The target is a bacterial DUF1203 domain-containing protein: MPFQILPLQSEDFAALSTLSDDALASRIVQRQTVDSHPGYPCRVSLEDARPGETVFLLNYTHHAAATPFRASHAIFVREGAATASLPQGEVPDMIRQRIISLRAFDSDSMMVNADIADGFDVAASIEALFRHPSTDYIHLHFAKQGCFAARVERR

The starting design is a 78-residue minibinder: MKTKLEELLEKVQEGKKNPKLSAKEVETTLEEALKEGDKNIDTLKALYKAAEELNIQADLAVMAVLEKNGYDLDDFDV

Predicted complex (target, then binder):
């Protein structure tokens, strides 16, 4: 079953680089300088930021659905990140190098299945979840910290 | 007779029903309105509140345009 891992869009976060520190603080957004690699996974570029880059740490509602599975979590976004462009079936190194929690949702945004996989095996887990006809989309989370990583859709 | 700013406010207030509303549309439309002198303060304050309540991307877009155009955001946080 072909699938596509989807990034967040750069235009949704472009304002972060132009806002004053007071404006960022009013929304509890932290500007940080990256000091290691890996460790700062950007949800727009789907790549870990590199030492010396600026990232923003902010709370993001990754599942805004009107169901009990509504959820938000802290995410990193690189300053100036370009929206990732991944081939179908490609898993970026950001995901491949981590342990992943997979959460499958139906068309009513109710969780209908879940799995955990080493990132090297995550493509097989995605395909297995999509073989179930009720699976409409999948969310990938980093299993250790619990943060949202990316959305996955059938193709 | 609605101004561009008033139309934007309505779109943001109904944003959960308008999946086409993007942060870029909010930013671009607000910039255009301000450039044309369409800047009624009561409408701007309503827009600020509505965007904050909608989602982070709309919120950030409105804040950025207002700061860029010389507004003090402390005047909007009530």
């Amino acid at each position: 079953m072909p699938f596509q891992i989807l990034p967040l869009q750069s235009e949704d976060f472009a304002a972060l680089s132009t806002l004053s520190d007071d404006a960022l603080a009013s929304r509890i957004v932290q500007r940080q300088t990256v000091d290691s690699h890996p460790g700062y996974p950007c949800r727009v570029s789907l790549e870990d930021a590199r030492p010396g880059e600026t990232v923003f740490l902010l709370n993001y509602t990754h599942h805004a659905a009107a169901t009990p599975f509504r959820a938000s979590h802290a995410i990193f976004v690189r300053e100036g990140a370009a929206t990732a462009s991944l081939p179908q079936g490609e898993v970026p190194d950001m995901i491949r190098q981590r342990i992943i929690s997979l959460r499958a949702f139906d068309s009513d945004s109710m969780m209908v299945n879940a799995d955990i996989a080493d990132g090297f095996d995550v493509a097989a887990s995605i395909e297995a979840l999509f073989r179930h006809p009720s699976t409409d989309y999948i969310h990938l989370h980093f299993a250790k910290q619990g943060c949202f990583a990316a959305r996955v859709e059938r193709r | 007779m609605k101004t561009k700013l008033e139309e934007l406010l309505e779109k943001v207030q109904e944003g959960k029903k308008n999946p086409k509303l993007s942060a870029k549309e909010v930013e671009t439309t607000l910039e255009e309105a301000l450039k044309e002198g369409d800047k009624n303060i009561d409408t701007l304050k309503a827009l600020y509140k509505a965007a904050e309540e909608l989602n982070i991307q709309a919120d950030l877009a409105v804040m950025a345009v207002l700061e860029k155009n010389g507004y003090d955001l402390d005047d909007f946080d009530v």

The site on the target combines a helical stretch, running from Glu11 to Arg27 with a short loop at Leu19 and Ser20, and a strand from Leu58 to Thr61. Leu16, Leu19, Val29 and Leu58 offer nonpolar surface, while Asp12 and Arg27 supply charges of opposite sign. The binder meets this site mainly through helix 4, with further contacts from helices 2 and 3.

Every structure and every effect on binding described here is computed, not measured. Each mutant is made from and compared with the baseline, the best design up to that point.

## Mutant 1: L60R

L60R, in binder helix 4, is predicted to be very harmful. Leu60 rests against the target's Leu16, whereas the arginine mutant cannot be placed reliably on the target. A likely reason is that a charged group gives up contact with water and gains little from a nonpolar neighbor. Leu60 stays.

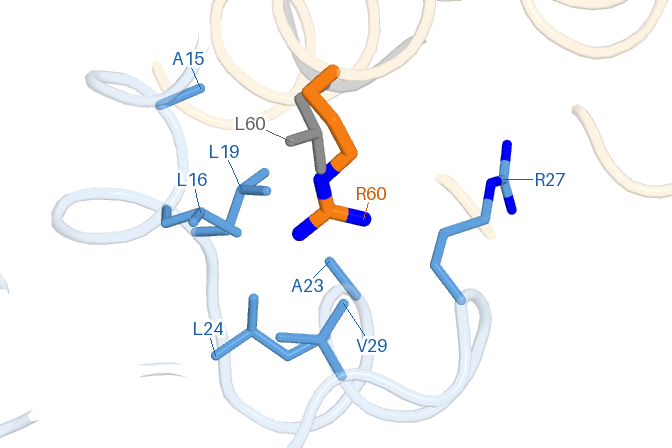
L60R laid onto the earlier design's pose, with the old side chain in gray, the new one in orange and target residues, including Leu16, Leu19 and Arg27, in blue. Throughout, dashed lines are the polar contacts of just the one model drawn; the description keeps to bonds found in a majority of the models.

## Mutant 2: I56Q

I56Q, also in helix 4, is predicted to be harmless, with no clear gain. Ile56 lies against the target's Leu58 and Tyr60, while glutamine instead forms a hydrogen bond to the backbone of target Asn59. The polar contact seems roughly to repay the lost packing, and the baseline is unchanged.

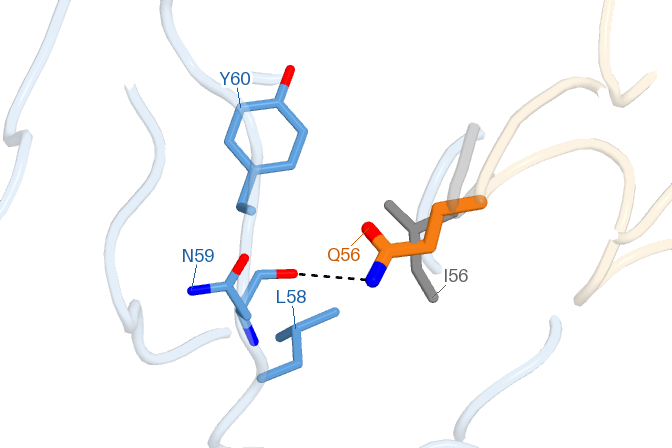
I56Q beside target Leu58, Asn59 and Tyr60.

## Mutant 3: L60F

L60F is predicted to boost binding. Where leucine reaches only the target's Leu16, phenylalanine also meets its Arg27 and Leu58, and binder Ile56 gains contact with target Phe13. The larger ring probably fills this largely nonpolar patch more completely. This mutant becomes the baseline.

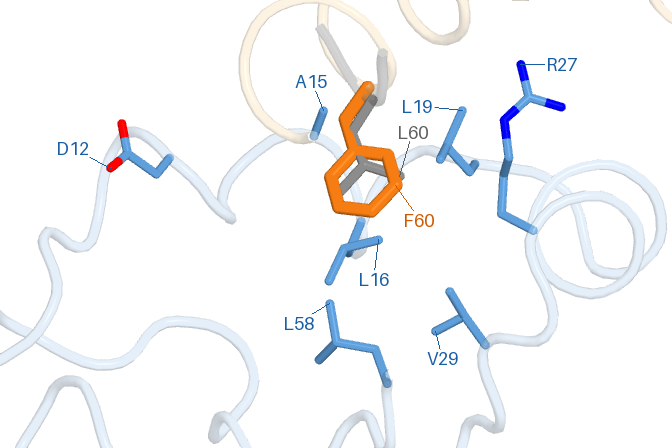
L60F among target residues including Leu16, Arg27, Val29 and Leu58.

## Mutant 4: E52L and Q57L

Together, E52L in helix 3 and Q57L in helix 4 are computed to be strongly unfavorable. In the baseline, binder Glu52 forms a salt bridge with target Arg27, and binder Gln57 hydrogen-bonds to target Asp12. Leucine can do neither, and no dependable complex emerges. The blame cannot be divided between the substitutions, and both are dropped.

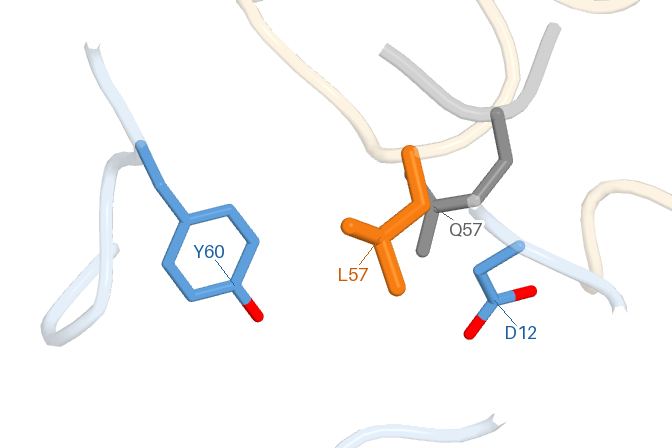
Q57L with target Asp12 and Tyr60.

## Mutant 5: E52R

E52R is predicted to diminish binding. The new arginine still touches target Arg27, but the salt bridge gives way to neighboring positive charges, and binder Ile56 loses its contact with target Phe13. Repulsion, lost packing or both may contribute. Glu52 is retained.

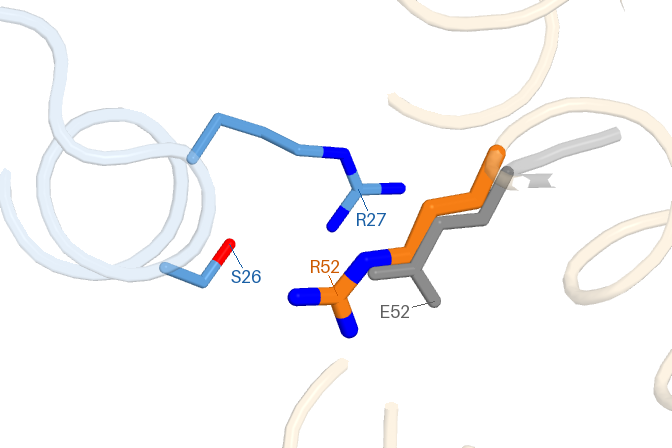
E52R near target Ser26 and Arg27.

## Mutant 6: A61Y and E67S

The helix 4 pair A61Y and E67S is predicted to be very harmful. Binder Ala61 only grazes target Ala15, while binder Glu67 hydrogen-bonds to the backbone and side chain of target Ser20. The mutant has no trustworthy placement. Tyrosine may be too bulky or serine too short, but the pair cannot separate these ideas. Neither is kept.

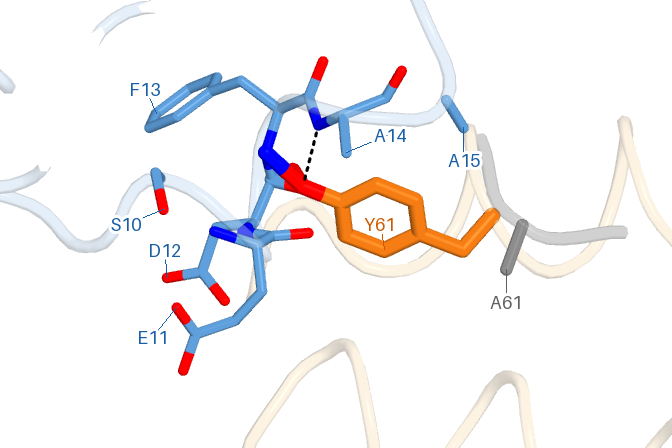
A61Y alongside the target segment from Ser10 to Ala15.

## Mutant 7: E67Q

E67Q is computed to be unfavorable. The hydrogen bonds to target Ser20 disappear, leaving glutamine in glancing contact with target Thr18. Glutamine is about as long as glutamate, which suggests that the charged carboxylate, a stronger hydrogen-bond acceptor, matters here. The baseline keeps Glu67.

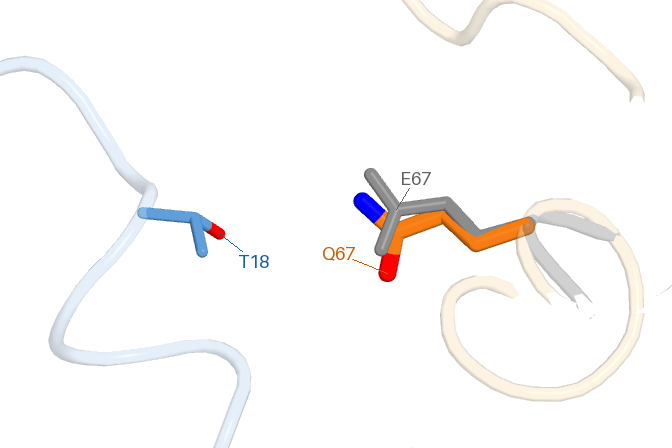
E67Q near target Thr18, with the old binder laid onto the new pose.

## Mutant 8: E67D

E67D is predicted to diminish binding sharply. Aspartate keeps the charge but loses the hydrogen bonds, merely brushing the target's Thr18, Leu19 and Ser20. Being one methylene shorter, it probably cannot reach the right geometry. Read alongside E67Q, this rejected mutant suggests that the position needs both charge and length.

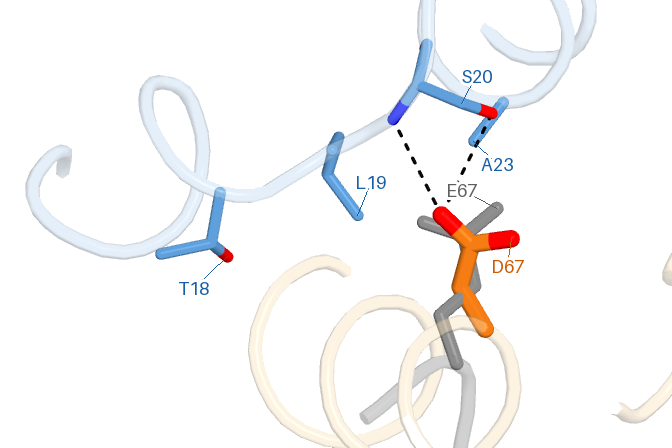
E67D with target Thr18, Leu19, Ser20 and Ala23.

## Mutant 9: I56E and E67K

Combining I56E with E67K is computed to be highly unfavorable. Binder Ile56 normally sits against target Phe13 and Tyr60, and binder Glu67 engages target Ser20, but the mutant yields no reliable arrangement. A charge beside the aromatic rings could be costly, as could a lysine side chain unable to accept hydrogen bonds. Neither effect is isolated, and the baseline stands.

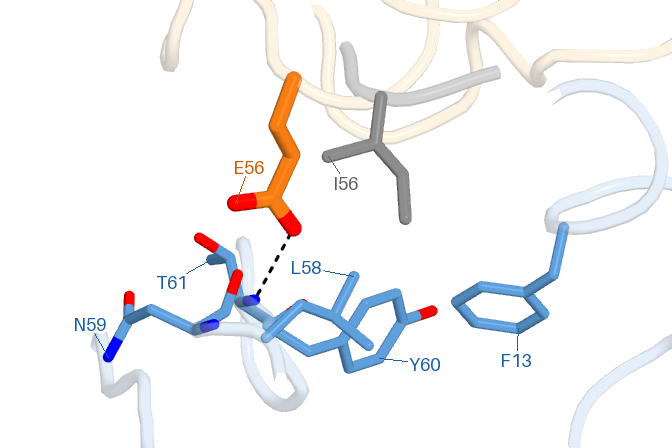
I56E with target Phe13 and the strand from Leu58 to Thr61.

## Mutant 10: E27W and Q57S

E27W in helix 2, together with Q57S, is predicted to be helpful. Binder Glu27 has no persistent contact with the target, whereas tryptophan lies against target Ala15. Binder Ser57 still touches target Asp12, though without glutamine's hydrogen bond. Added nonpolar contact may outweigh that loss, or the smaller serine may simply fit better. The credit belongs to the pair, and both enter the baseline.

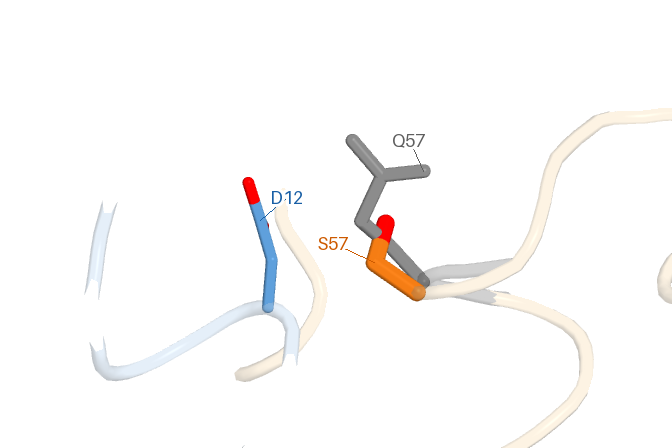
Q57S next to target Asp12.

## Mutant 11: E52R

On the baseline containing Trp27 and Ser57, E52R is predicted to be harmless, though it is not adopted. As in mutant 5, the salt bridge to target Arg27 becomes a close approach of like charges. This time binder Ile56 keeps its contact with target Phe13, but the contacts do not establish why the outcomes differ. The value of this salt bridge appears to depend on the rest of the interface.

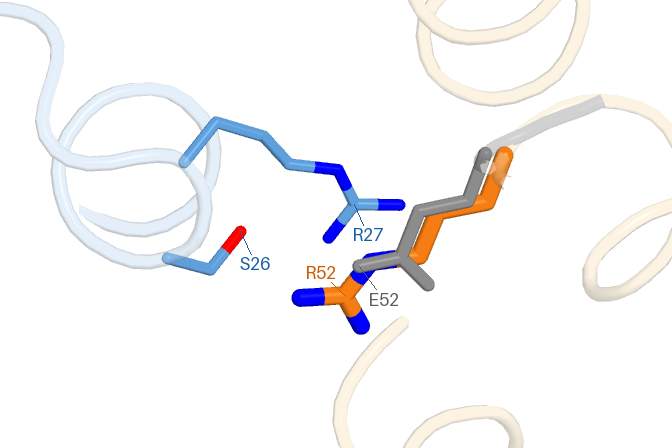
E52R beside target Ser26 and Arg27.

## Mutant 12: S57D

S57D is predicted to be very harmful. Like serine, aspartate touches target Asp12, but it brings a negative charge up against that residue's own. The salt bridge between binder Asp77, in a loop, and target Arg27 also disappears. Local repulsion plausibly disturbs the wider interface, and Ser57 stays.

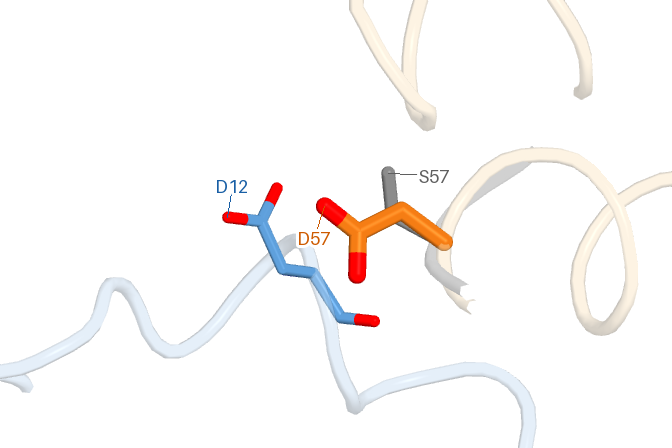
S57D next to target Asp12.

## Mutant 13: F60W

F60W is computed to be about neutral. Both rings contact the target's Leu16 and Leu58, but tryptophan exchanges its Arg27 and Val29 for Phe13 and Leu19. Binder Trp27, Ala64 and Glu67 gain packing against target Thr18, Leu19 and Ser20, respectively, while binder Ile56 loses target Phe13. The patch seems to accept either aromatic residue, with gains and losses canceling. Phe60 remains.

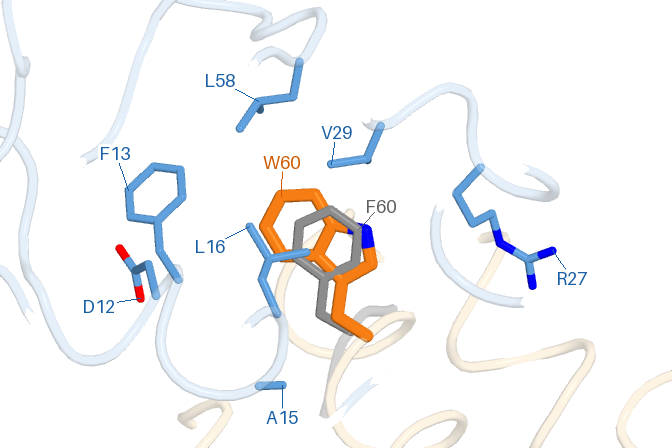
F60W among target residues including Phe13, Leu16, Arg27, Val29 and Leu58.

## Mutant 14: Y48E

Y48E, in helix 3, is predicted to diminish binding. Tyrosine's hydrogen bond to target Arg27 becomes a salt bridge, and binder Ala64 gains contact with target Leu19. However, binder Asp77 loses its own bridge to that arginine, and binder Ile56 parts from target Phe13. With the binder's Glu52 and Asp59 already there too, another acid may only compete for the same partner. Tyr48 is kept.

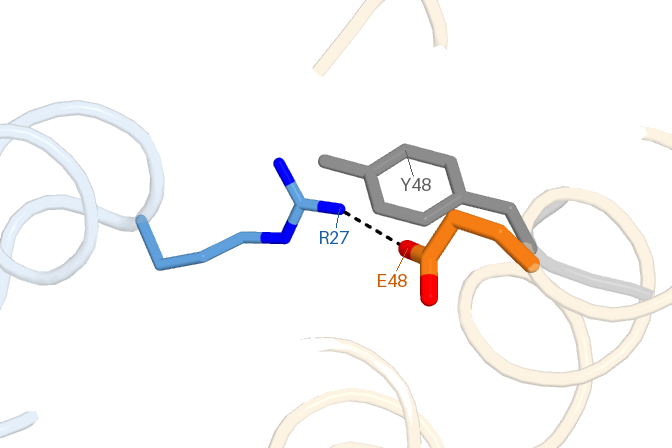
Y48E with target Arg27.

## Mutant 15: I56Q

In the present baseline, I56Q is predicted to boost binding. Isoleucine contacts the target's Phe13 and Tyr60. Glutamine keeps Tyr60 and hydrogen-bonds to the target backbone at Asn59 and Thr61, while binder Ala64 and Glu67 settle against target Leu19 and Ser20.

An amide can both donate and accept hydrogen bonds, which suits the exposed backbone of a strand. In mutant 2 it engages only Asn59, so the intervening substitutions may position it better. Gln56 joins the baseline.

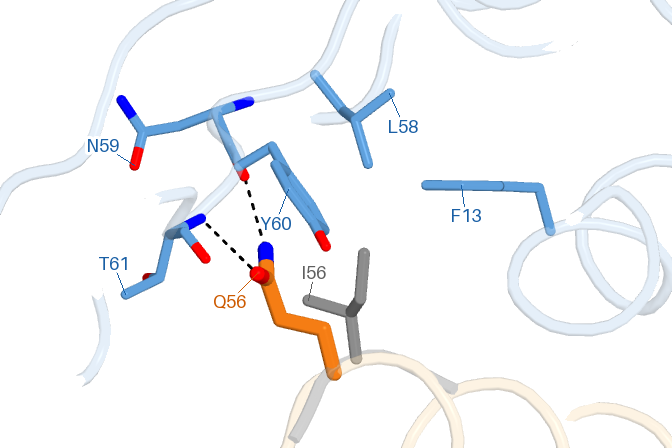
I56Q with target Phe13, Leu58, Asn59, Tyr60 and Thr61.

## Mutant 16: E7K

E7K, in helix 1, is computed to be strongly unfavorable. Neither side chain makes a lasting contact with the target, yet binder Ala64 and Glu67 lose their packing against target Leu19 and Ser20. The contacts do not explain so large an effect, although the charge reversal might alter the binder's fold or overall electrostatics. Glu7 stays.

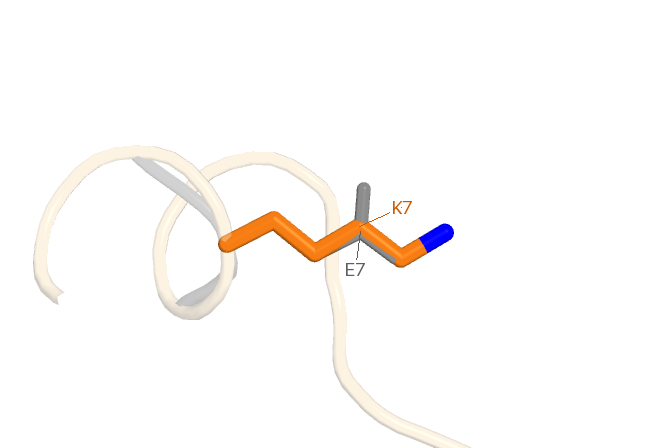
E7K with the old binder laid onto the new pose and no target residue near enough to draw.

## Mutant 17: S57D and E67K

S57D with E67K is predicted to diminish binding greatly. In the baseline, binder Ser57 touches target Asp12 and binder Glu67 hydrogen-bonds to target Ser20, but the mutant has no convincing bound structure. S57D is already very unfavorable alone in mutant 12, and lysine probably adds the loss of the Ser20 bonds. Both are discarded.

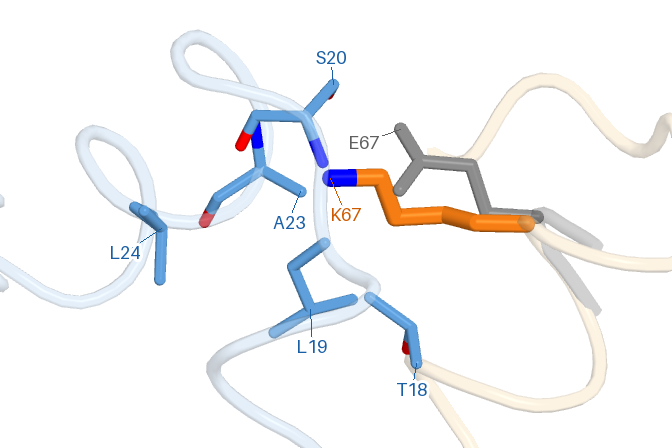
E67K laid onto the earlier design's pose, with target Thr18, Leu19, Ser20, Ala23 and Leu24.

## What this target wants

The best design overall carries E27W, I56Q, Q57S and L60F, and is predicted to bind far better than the start, with a confidently modeled interface: MKTKLEELLEKVQEGKKNPKLSAKEVWTTLEEALKEGDKNIDTLKALYKAAEELNQSADFAVMAVLEKNGYDLDDFDV

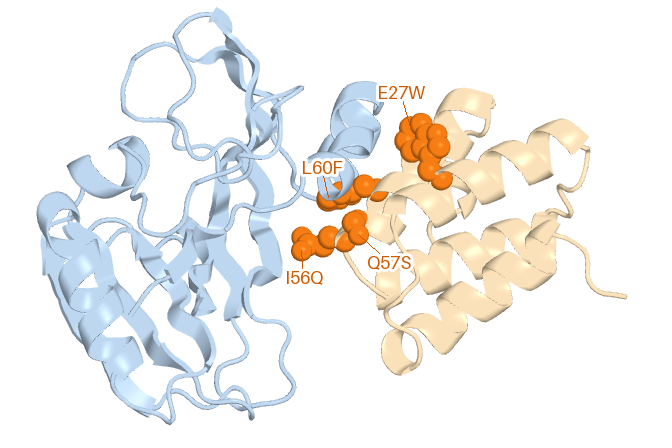
The whole final complex, with the target in pale blue, the binder in pale orange and the side chains that differ from the start as orange spheres.

The predictions favor an interface carried by binder helix 4. At position 60 they prefer an aromatic ring against target Leu16 and Leu58, with phenylalanine and tryptophan doing about equally well. Nearby, binder Met63 covers target Ala23 and Arg27, and binder Ala64 meets target Ala15 and Leu19, though neither is tested by substitution. Tryptophan at binder position 27 and serine at 57 are favored as a pair.

Among the polar contacts, the predictions favor glutamate at binder position 67, apparently for both its reach and its charge toward target Ser20. Glutamine at 56 suits the target's strand backbone, with a benefit seen only once the other retained substitutions are present. Target Arg27 is met by the binder's Tyr48, Glu52, Asp59 and Asp77, where tyrosine is preferred to a further acid and the need for Glu52 depends on context.

The changes to avoid in the binder, by these predictions, are arginine at 60, aspartate at 57 beside target Asp12, even conservative replacements of Glu67, and lysine at 7, despite its lack of a steady contact with the target.